Researcher: What surface does the binder cover on this target, the antitoxin Xre/MbcA/ParS toxin-binding domain-containing protein from Castellaniella? Here are the sequences.

Target: MNEYMALESVDIIDVVRMGVPALAIDDLARGMGVPSARLITWMGWPVAAIERKIRARSALSKAAGGQVFLLIQLISQIQQMVNESGNPDGFDAAAWLGNWLTELNPALGCVSPGEYMDTAAGFSLLSDTLARMQSGAYV

Starting minibinder: SKREEYRNLLYNLIAKGGSKEDFQKFNIYSYLFYLEEELGLSSKEAREKVREIIEKGKEVPGIPGFEEKKKKLLKILEEIEKEEQ

Predicted complex (target, then binder):
């Protein structure tokens, strides 16, 4: 399990307050199977600036760290949905989400869902879209 | 049934790790399912809505192969239409 996926809400708040390391972007992108530059662009961040922070091993701003937290919550949401359906052997929630975020989705106006990760409202829309998938699978 | 097909597609994505084609199919089916089951559209109305959205879709910078992906979605929708006739 990705260590960020195992964090409780209080622990996550502490991590955001301490500063989310910019290296987390590389780790998440690798786990999701997307290029780091693509993930950075989806978040609405300047690619060169974030890559410099990664090389310097510095922390993201609190706002950017909050967006990383929201992405981790989406990954956790997918993992939870699969756990509840009762057959999660070998399931990789991060990789699954990376593919889902990349492919055009008519439910979102036929754009890559990753384009919505630049705002908290966008993340809410993605979470709601994923929840509708779960709702349809249970009946 | 459509709900059972939807569950099978989702299961295959989970079990196989999902190819690009598997996600393309799933994205079409999941929205058709939503339109029909949650919004009450007929199968024909749902397909026409999805077709309109795909055809009106505009390229966003940084999406590689946007027009090819769009064509694949339309082909999947056409295959569904043939099956439901």
């Amino acid at each position: 399990m990705n260590e960020y996926m195992a964090l409780e809400s209080v622990d996550i708040i502490d991590v955001v307050r301490m500063g989310v390391p910019a290296l987390a972007i590389d780790d998440l992108a690798r786990g999701m199977g997307v290029p780091s530059a693509r993930l950075i662009t989806w978040m609405g961040w300047p690619v060169a600036a974030i890559e410099r922070k990664i090389r310097a091993r510095s922390a993201l701003s609190k706002a950017a760290g909050g967006q990383v937290f929201l992405l981790i919550q989406l990954i956790s949401q997918i993992q939870q949905m699969v756990n509840e359906s009762g057959n999660p052997d070998g399931f990789d929630a991060a990789a699954w989400l990376g593919n889902w975020l990349t492919e055009l989705n008519p439910a979102l106006g036929c754009v890559s869902p990753g384009e919505y990760m630049d705002t908290a409202a966008g993340f809410s829309l993605l979470s709601d879209t994923l929840a509708r998938m779960q709702s349809g699978a249970y009946v | 049934s459509k709900r059972e097909e939807y569950r099978n597609l989702l299961y295959n994505l989970i079990a196989k790790g999902g190819s690009k084609e598997d996600f393309q199919k799933f994205n079409i089916y999941s929205y058709l399912f939503y339109l029909e089951e949650e919004l009450g559209l007929s199968s024909k109305e749902a397909r026409e809505k999805v077709r309109e959205i795909i055809e009106k879709g505009k390229e966003v910078p940084g999406i590689p192969g946007f027009e090819e992906k769009k064509k694949k979605l339309l082909k999947i929708l056409e295959e569904i239409e043939k099956e439901e006739q």

Modeller: It covers a target helix bearing W96 and W100, the following loop through E103, L104 and P106, and the C-terminal stretch around M133, with V82, F91 and R38 at the edges. The structures and every change in binding are computed, not measured.

Researcher: Take K to Q at position 20, in the binder's second helix, where lysine rests against target E103. Is this variant predicted to bind more strongly?

Modeller: Yes, it appears to, and it becomes the best design so far. Glutamine is polar but uncharged and rests against the same glutamate, so the contacts don't explain the gain.

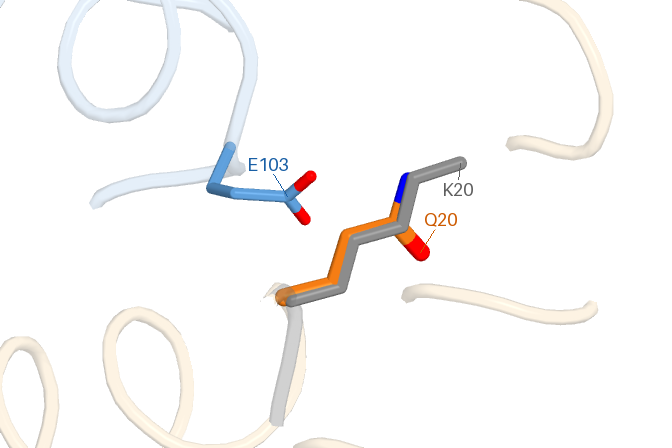
K to Q at position 20 beside target E103, with the old side chain gray, the new one orange and target residues blue. Dashes in these pictures mark polar contacts in a single prediction; only those that persist from model to model count as bonds in the text.

Researcher: In the model, does G to Y at position 17 tighten or loosen the complex? This loop glycine only grazes target N99.

Modeller: It loosens the modelled complex greatly, and no reliable pose emerges. Glycine allows backbone angles that tyrosine disfavours, so the turn may be disrupted, or the ring may lack room.

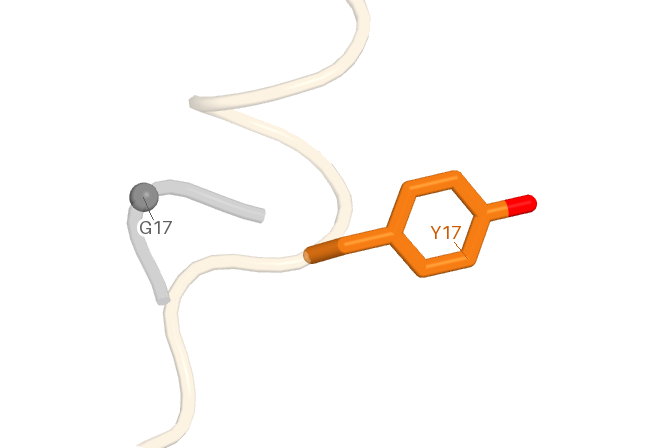
G to Y at position 17, laid onto the earlier design's pose, with no target residue close enough to draw.

Researcher: V50, in the binder's third helix, leans on target P106. Is complex formation favoured or disfavoured by V to T at position 50?

Modeller: Favoured, in the prediction, so threonine is carried forward. It makes no lasting target contact, and binder R3 loses a hydrogen bond to the backbone of target V139. Threonine is valine-sized but more polar, which might suit a partly exposed site, though the contacts offer no explanation.

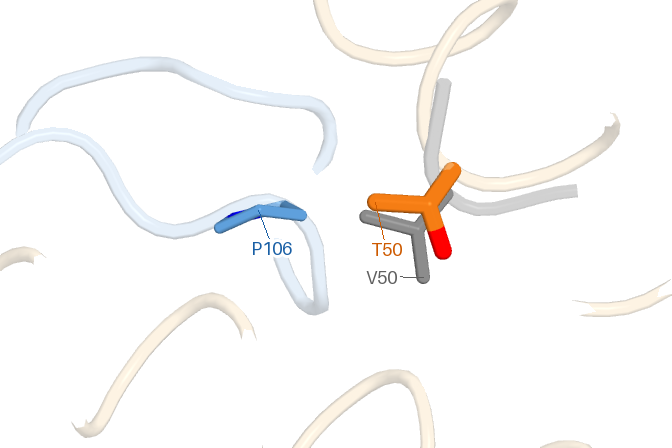
V to T at position 50, with target P106.

Researcher: L73, in the binder's fourth helix, sits against target L104. With L to I at position 73, does the binder become less sticky?

Modeller: Yes, it is predicted to be much less sticky. Isoleucine still meets L104, and binder I54 gains contact with target P106. Branching closer to the backbone may fit less well here, and isoleucine also favours helices less than leucine does.

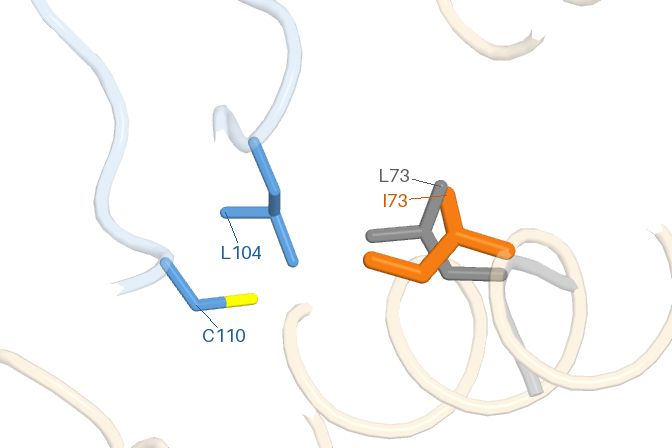
L to I at position 73, with target L104 and C110.

Researcher: On the same helix, K69 forms a salt bridge with target E103 and lies against L104. Is the variant with K to Y at position 69 predicted to bind more strongly?

Modeller: No, it appears to bind far more weakly. Tyrosine still touches L104 and hydrogen bonds to its backbone and to E103, while binder P64 loses target R38. Neutral hydrogen bonds apparently cannot replace the charge pair.

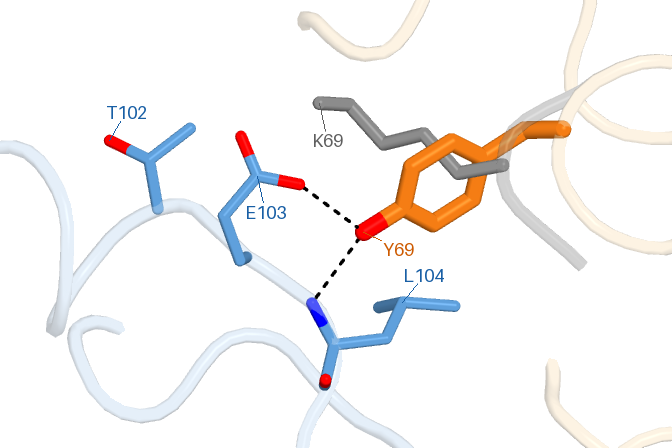
K to Y at position 69, with target T102, E103 and L104.

Researcher: Consider Y to Q at position 6 together with F to E at position 33. Y6, in the first helix, hydrogen bonds to the backbone of target M133 and covers G136 and A137, while F33 also touches G136. Does the pair tighten or loosen the complex?

Modeller: It loosens the modelled complex. Both new side chains only brush the target, and the hydrogen bond goes. Binder R7, L10 and L13 also lose their holds on target A137, M133 and W96, respectively. Two rings probably cover this patch better than flexible polar chains, but neither substitution can be blamed alone.

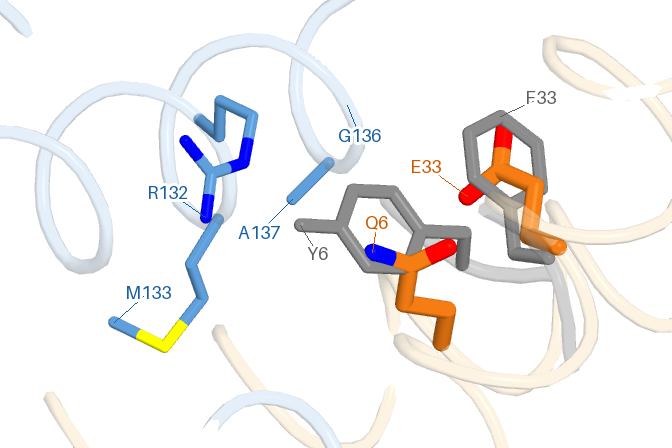
Y to Q at position 6 and F to E at position 33, with target R132, M133, G136 and A137.

Researcher: Binder R3 hydrogen bonds to the backbone of target G136 and touches V139. Is complex formation favoured or disfavoured by R to P at position 3?

Modeller: Strongly disfavoured, according to the model. Proline keeps no stable contact, and binder Y6 slips off target A137. With neither arginine's reach nor its hydrogen bond donors, proline likely leaves this end of the helix unanchored.

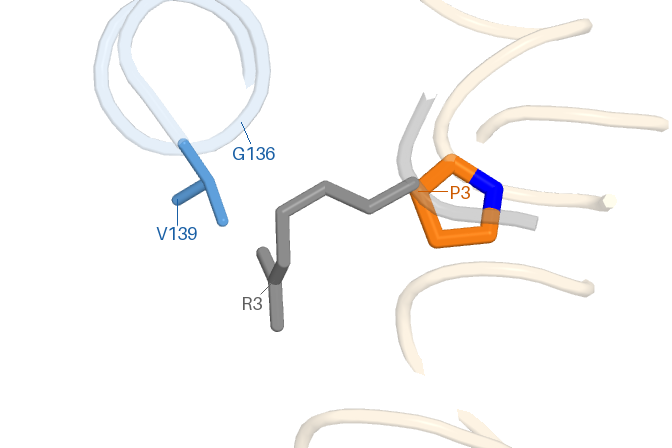
R to P at position 3, with target G136 and V139.

Researcher: Q24, in the binder's second helix, hydrogen bonds to target E103. Does Q to V at position 24 make the binder less sticky?

Modeller: Yes, far less sticky in the prediction. Valine hardly reaches E103, and binder L13 loses target W96, although binder I54 picks up target P106. A short nonpolar side chain presumably deprives the glutamate of a polar partner.

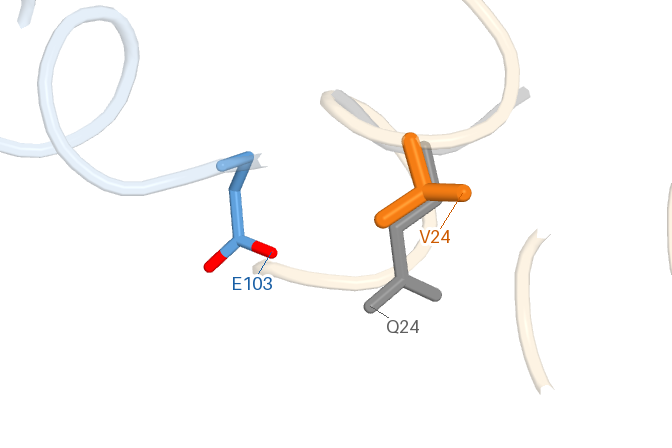
Q to V at position 24, with target E103.

Researcher: What about Y to F at position 6, where tyrosine bonds to the backbone of target M133 and lies over G136 and A137? Is stronger binding predicted?

Modeller: No, it appears to bind much more weakly. Phenylalanine touches all three residues, but the hydrogen bond disappears. Binder L10 loses M133, while binder T50 and I54 gain target P106. Both replacements at position 6 lose that bond, which suggests the hydroxyl matters.

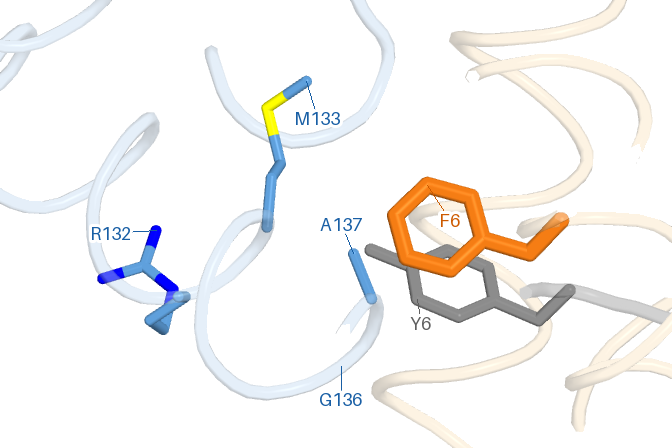
Y to F at position 6, with target R132, M133, G136 and A137.

Researcher: F26, in the binder's second helix, presses on target M133. Does F to Y at position 26 tighten or loosen the complex?

Modeller: It loosens the computed complex sharply. The ring still meets M133, but the added hydroxyl gains no hydrogen bond to the target. It may be crowded, or buried without a partner in nonpolar surroundings.

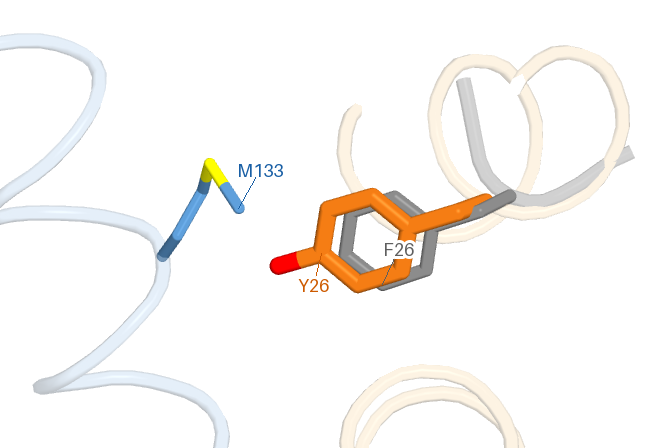
F to Y at position 26, with target M133.

Researcher: I54, in the binder's third helix, contacts target C110. Is complex formation favoured or disfavoured by I to F at position 54?

Modeller: Heavily disfavoured in the prediction, with no dependable pose. The rigid ring may be too large for the space beside the target loop, but there are no trustworthy contacts to confirm that.

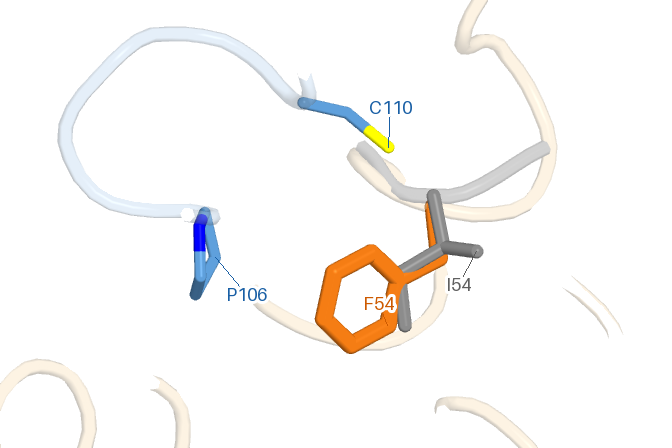
I to F at position 54, with target P106 and C110.

Researcher: In the best design so far, the binder's loop residue I63 only skims target S112 and E115. With I to T at position 63, is the binder less sticky?

Modeller: No, it is predicted to be stickier, and this substitution is kept. Threonine lightly touches those two and target R38. The backbone of binder G62 gains a hydrogen bond to R38, and binder I54 gains target P106. A smaller, polar residue plausibly suits these polar neighbours and lets the loop settle.

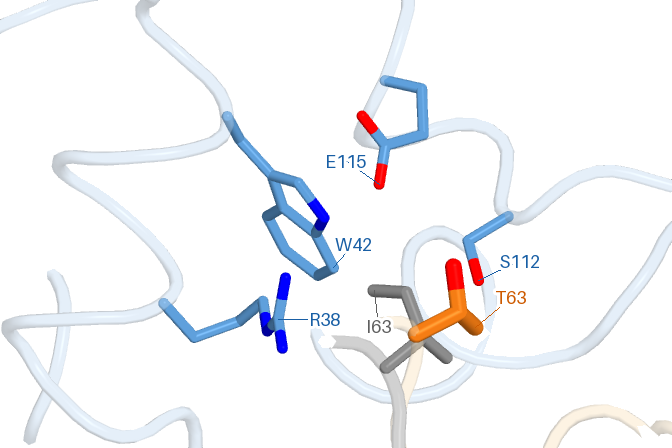
I to T at position 63, with target R38, W42, S112 and E115.

Researcher: Now take F to W at position 23 with F to L at position 33, both in the second helix. F23 lies against target W96, N99, W100 and E103, and F33 against G136. Is this variant predicted to bind more strongly?

Modeller: Yes, it appears to, and both substitutions enter the best design so far. Tryptophan meets the same four residues, while leucine has no persistent contact. Binder Y11 gains target P88, but binder R7 stops resting on target A137, L13 leaves W96, and Q20 loses a hydrogen bond to E103. The larger ring may fill the site better, though this pair alone cannot assign credit.

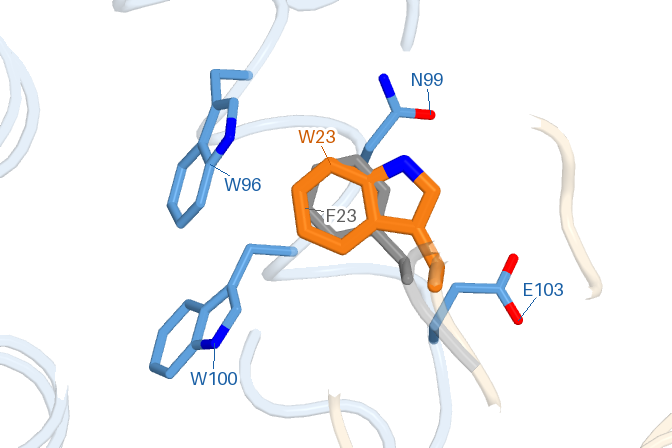
F to W at position 23, with target W96, N99, W100 and E103.

Researcher: F66, in the binder's fourth helix, rests on target L104. Does F to I at position 66 tighten or loosen the complex?

Modeller: It loosens it in the model. Isoleucine retains L104, and the nearby binder loop shifts its contacts: G62 gains backbone hydrogen bonds to target W42 and E115, and T63 replaces V60 against target V111. Binder Y11 and I54 lose target P88 and P106. The broad ring probably supports the packing around L104 better.

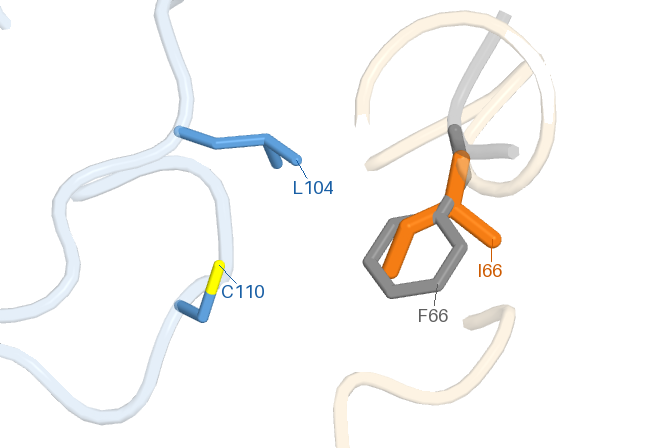
F to I at position 66, with target L104 and C110.

Researcher: Binder R7 hydrogen bonds to the backbone of target A137. Is complex formation favoured or disfavoured by R to Y at position 7?

Modeller: Neither; predicted formation is about the same, so arginine stays. Tyrosine finds no regular contact, and binder Y6 loses A137. Arginine's bond therefore seems dispensable, perhaps because water competes for it.

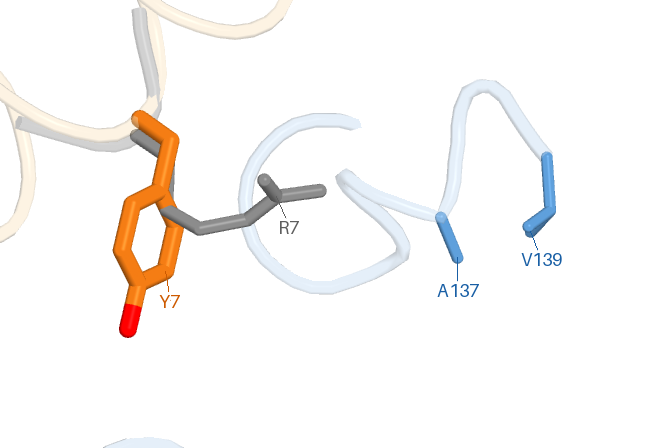
R to Y at position 7, with target A137 and V139.

Researcher: Suppose A to M at position 15 comes with W to E at position 23. A15 just brushes target P88, and W23 lies against W96, N99, W100 and E103. Does the binder become less sticky?

Modeller: Yes, much less sticky, by prediction. Methionine reaches target N87, while glutamate keeps only W100 and E103. Binder Q20 regains its bond to E103, and Y11 loses P88. Trading a large ring for a negative charge beside E103 is a plausible cause, but methionine's share is unknown.

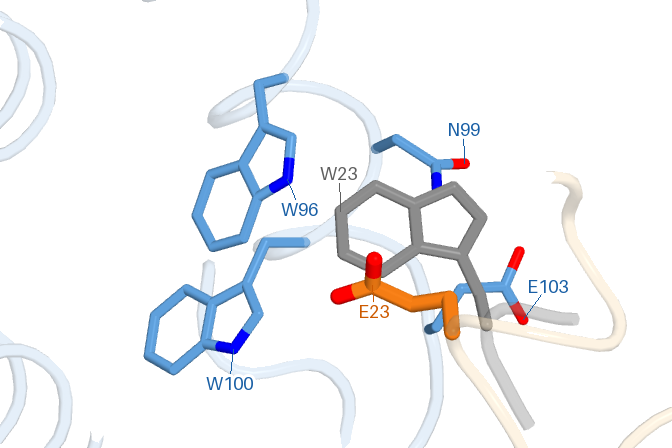
W to E at position 23, with target W96, N99, W100 and E103.

Researcher: Is stronger binding predicted for R to P at position 7 combined with F to Y at position 26? R7 bonds to the backbone of target A137, and F26 touches M133.

Modeller: No, it appears to bind far more weakly. Tyrosine stays on M133, but proline has no firm contact. Binder R3 and Y6 lose their hydrogen bonds to the target backbone, and Y11 loses target P88. Proline may distort the first helix, but tyrosine at 26 is already very unfavourable alone and could account for the loss.

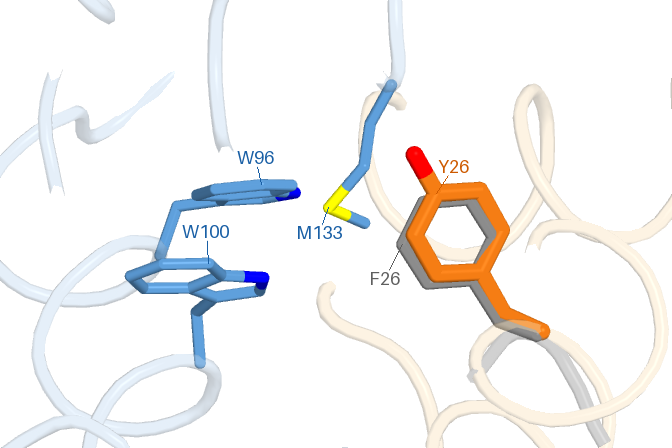
F to Y at position 26, with target W96, W100 and M133.

Researcher: K70, in the binder's fourth helix, makes only glancing contact with target L104. Does K to R at position 70 tighten or loosen the complex?

Modeller: Neither; the modelled complex is essentially as tight as before, and lysine remains. Arginine keeps the positive charge and the same faint contact, so this position probably contributes little directly.

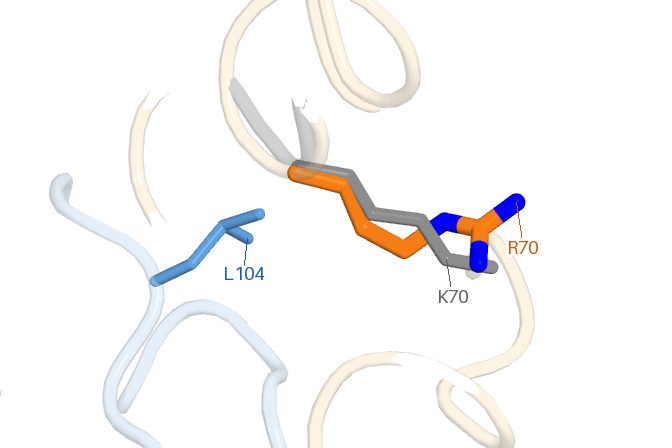
K to R at position 70, with target L104.

Researcher: Binder W23 sits against target W96, N99, W100 and E103. Is complex formation favoured or disfavoured by W to F at position 23, with L33 left in place?

Modeller: Disfavoured in the prediction. Phenylalanine meets the same four residues. Binder L13 regains W96 and Q20 its bond to E103, while Y11 loses target P88. This isolates a benefit from tryptophan, likely through its larger surface, while leucine's own effect at 33 remains unresolved.

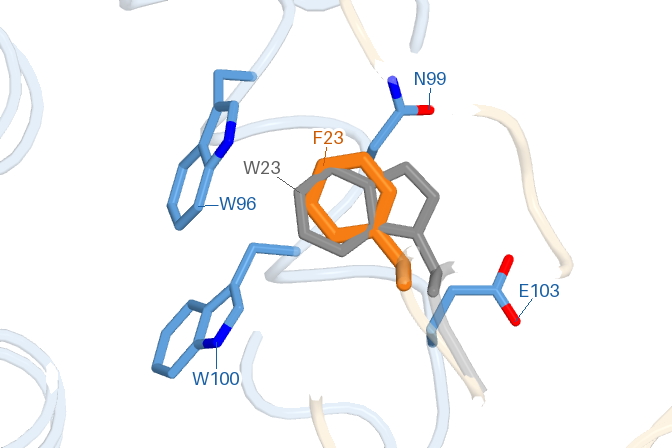
W to F at position 23, with target W96, N99, W100 and E103.

Researcher: Which design is best overall?

Modeller: The one combining K to Q at position 20, F to W at 23, F to L at 33, V to T at 50 and I to T at 63. It is predicted to bind far better than the starting binder, with a confidently modelled interface.

Its sequence: SKREEYRNLLYNLIAKGGSQEDWQKFNIYSYLLYLEEELGLSSKEAREKTREIIEKGKEVPGTPGFEEKKKKLLKILEEIEKEEQ

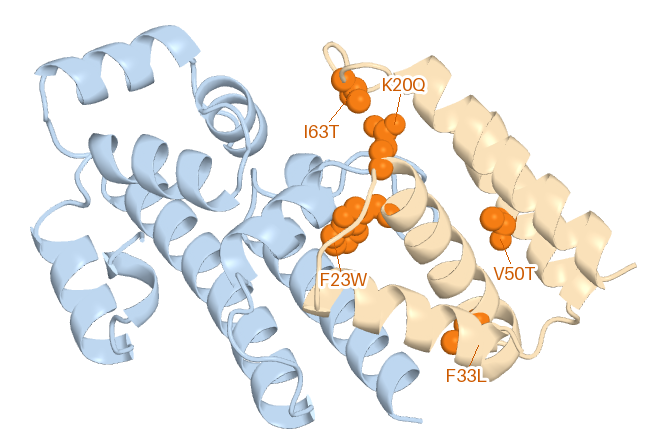
The whole final complex, with the target pale blue, the binder pale orange and side chains that differ from the start as orange spheres.

Researcher: What does this target want from a binder?

Modeller: The predictions favour closely fitted nonpolar side chains: tryptophan at binder position 23 against target W96 and W100, phenylalanine at 26 on M133, isoleucine at 54 by P106 and C110, and phenylalanine at 66 with leucine at 73 around L104. They also favour specific polar partners: lysine at 69 and glutamine at 24 for target E103, and arginine at 3 and tyrosine at 6 for the target's C-terminal backbone. Glutamine does well at 20 and threonine at 50 and 63, while 7 tolerates tyrosine and 70 arginine.

They argue against bulky rings at 17 and 54, proline at 3, and probably a negative charge at 23. Even small changes can be costly in the model, so avoid removing the hydroxyl at 6, adding one at 26 or moving the branch at 73.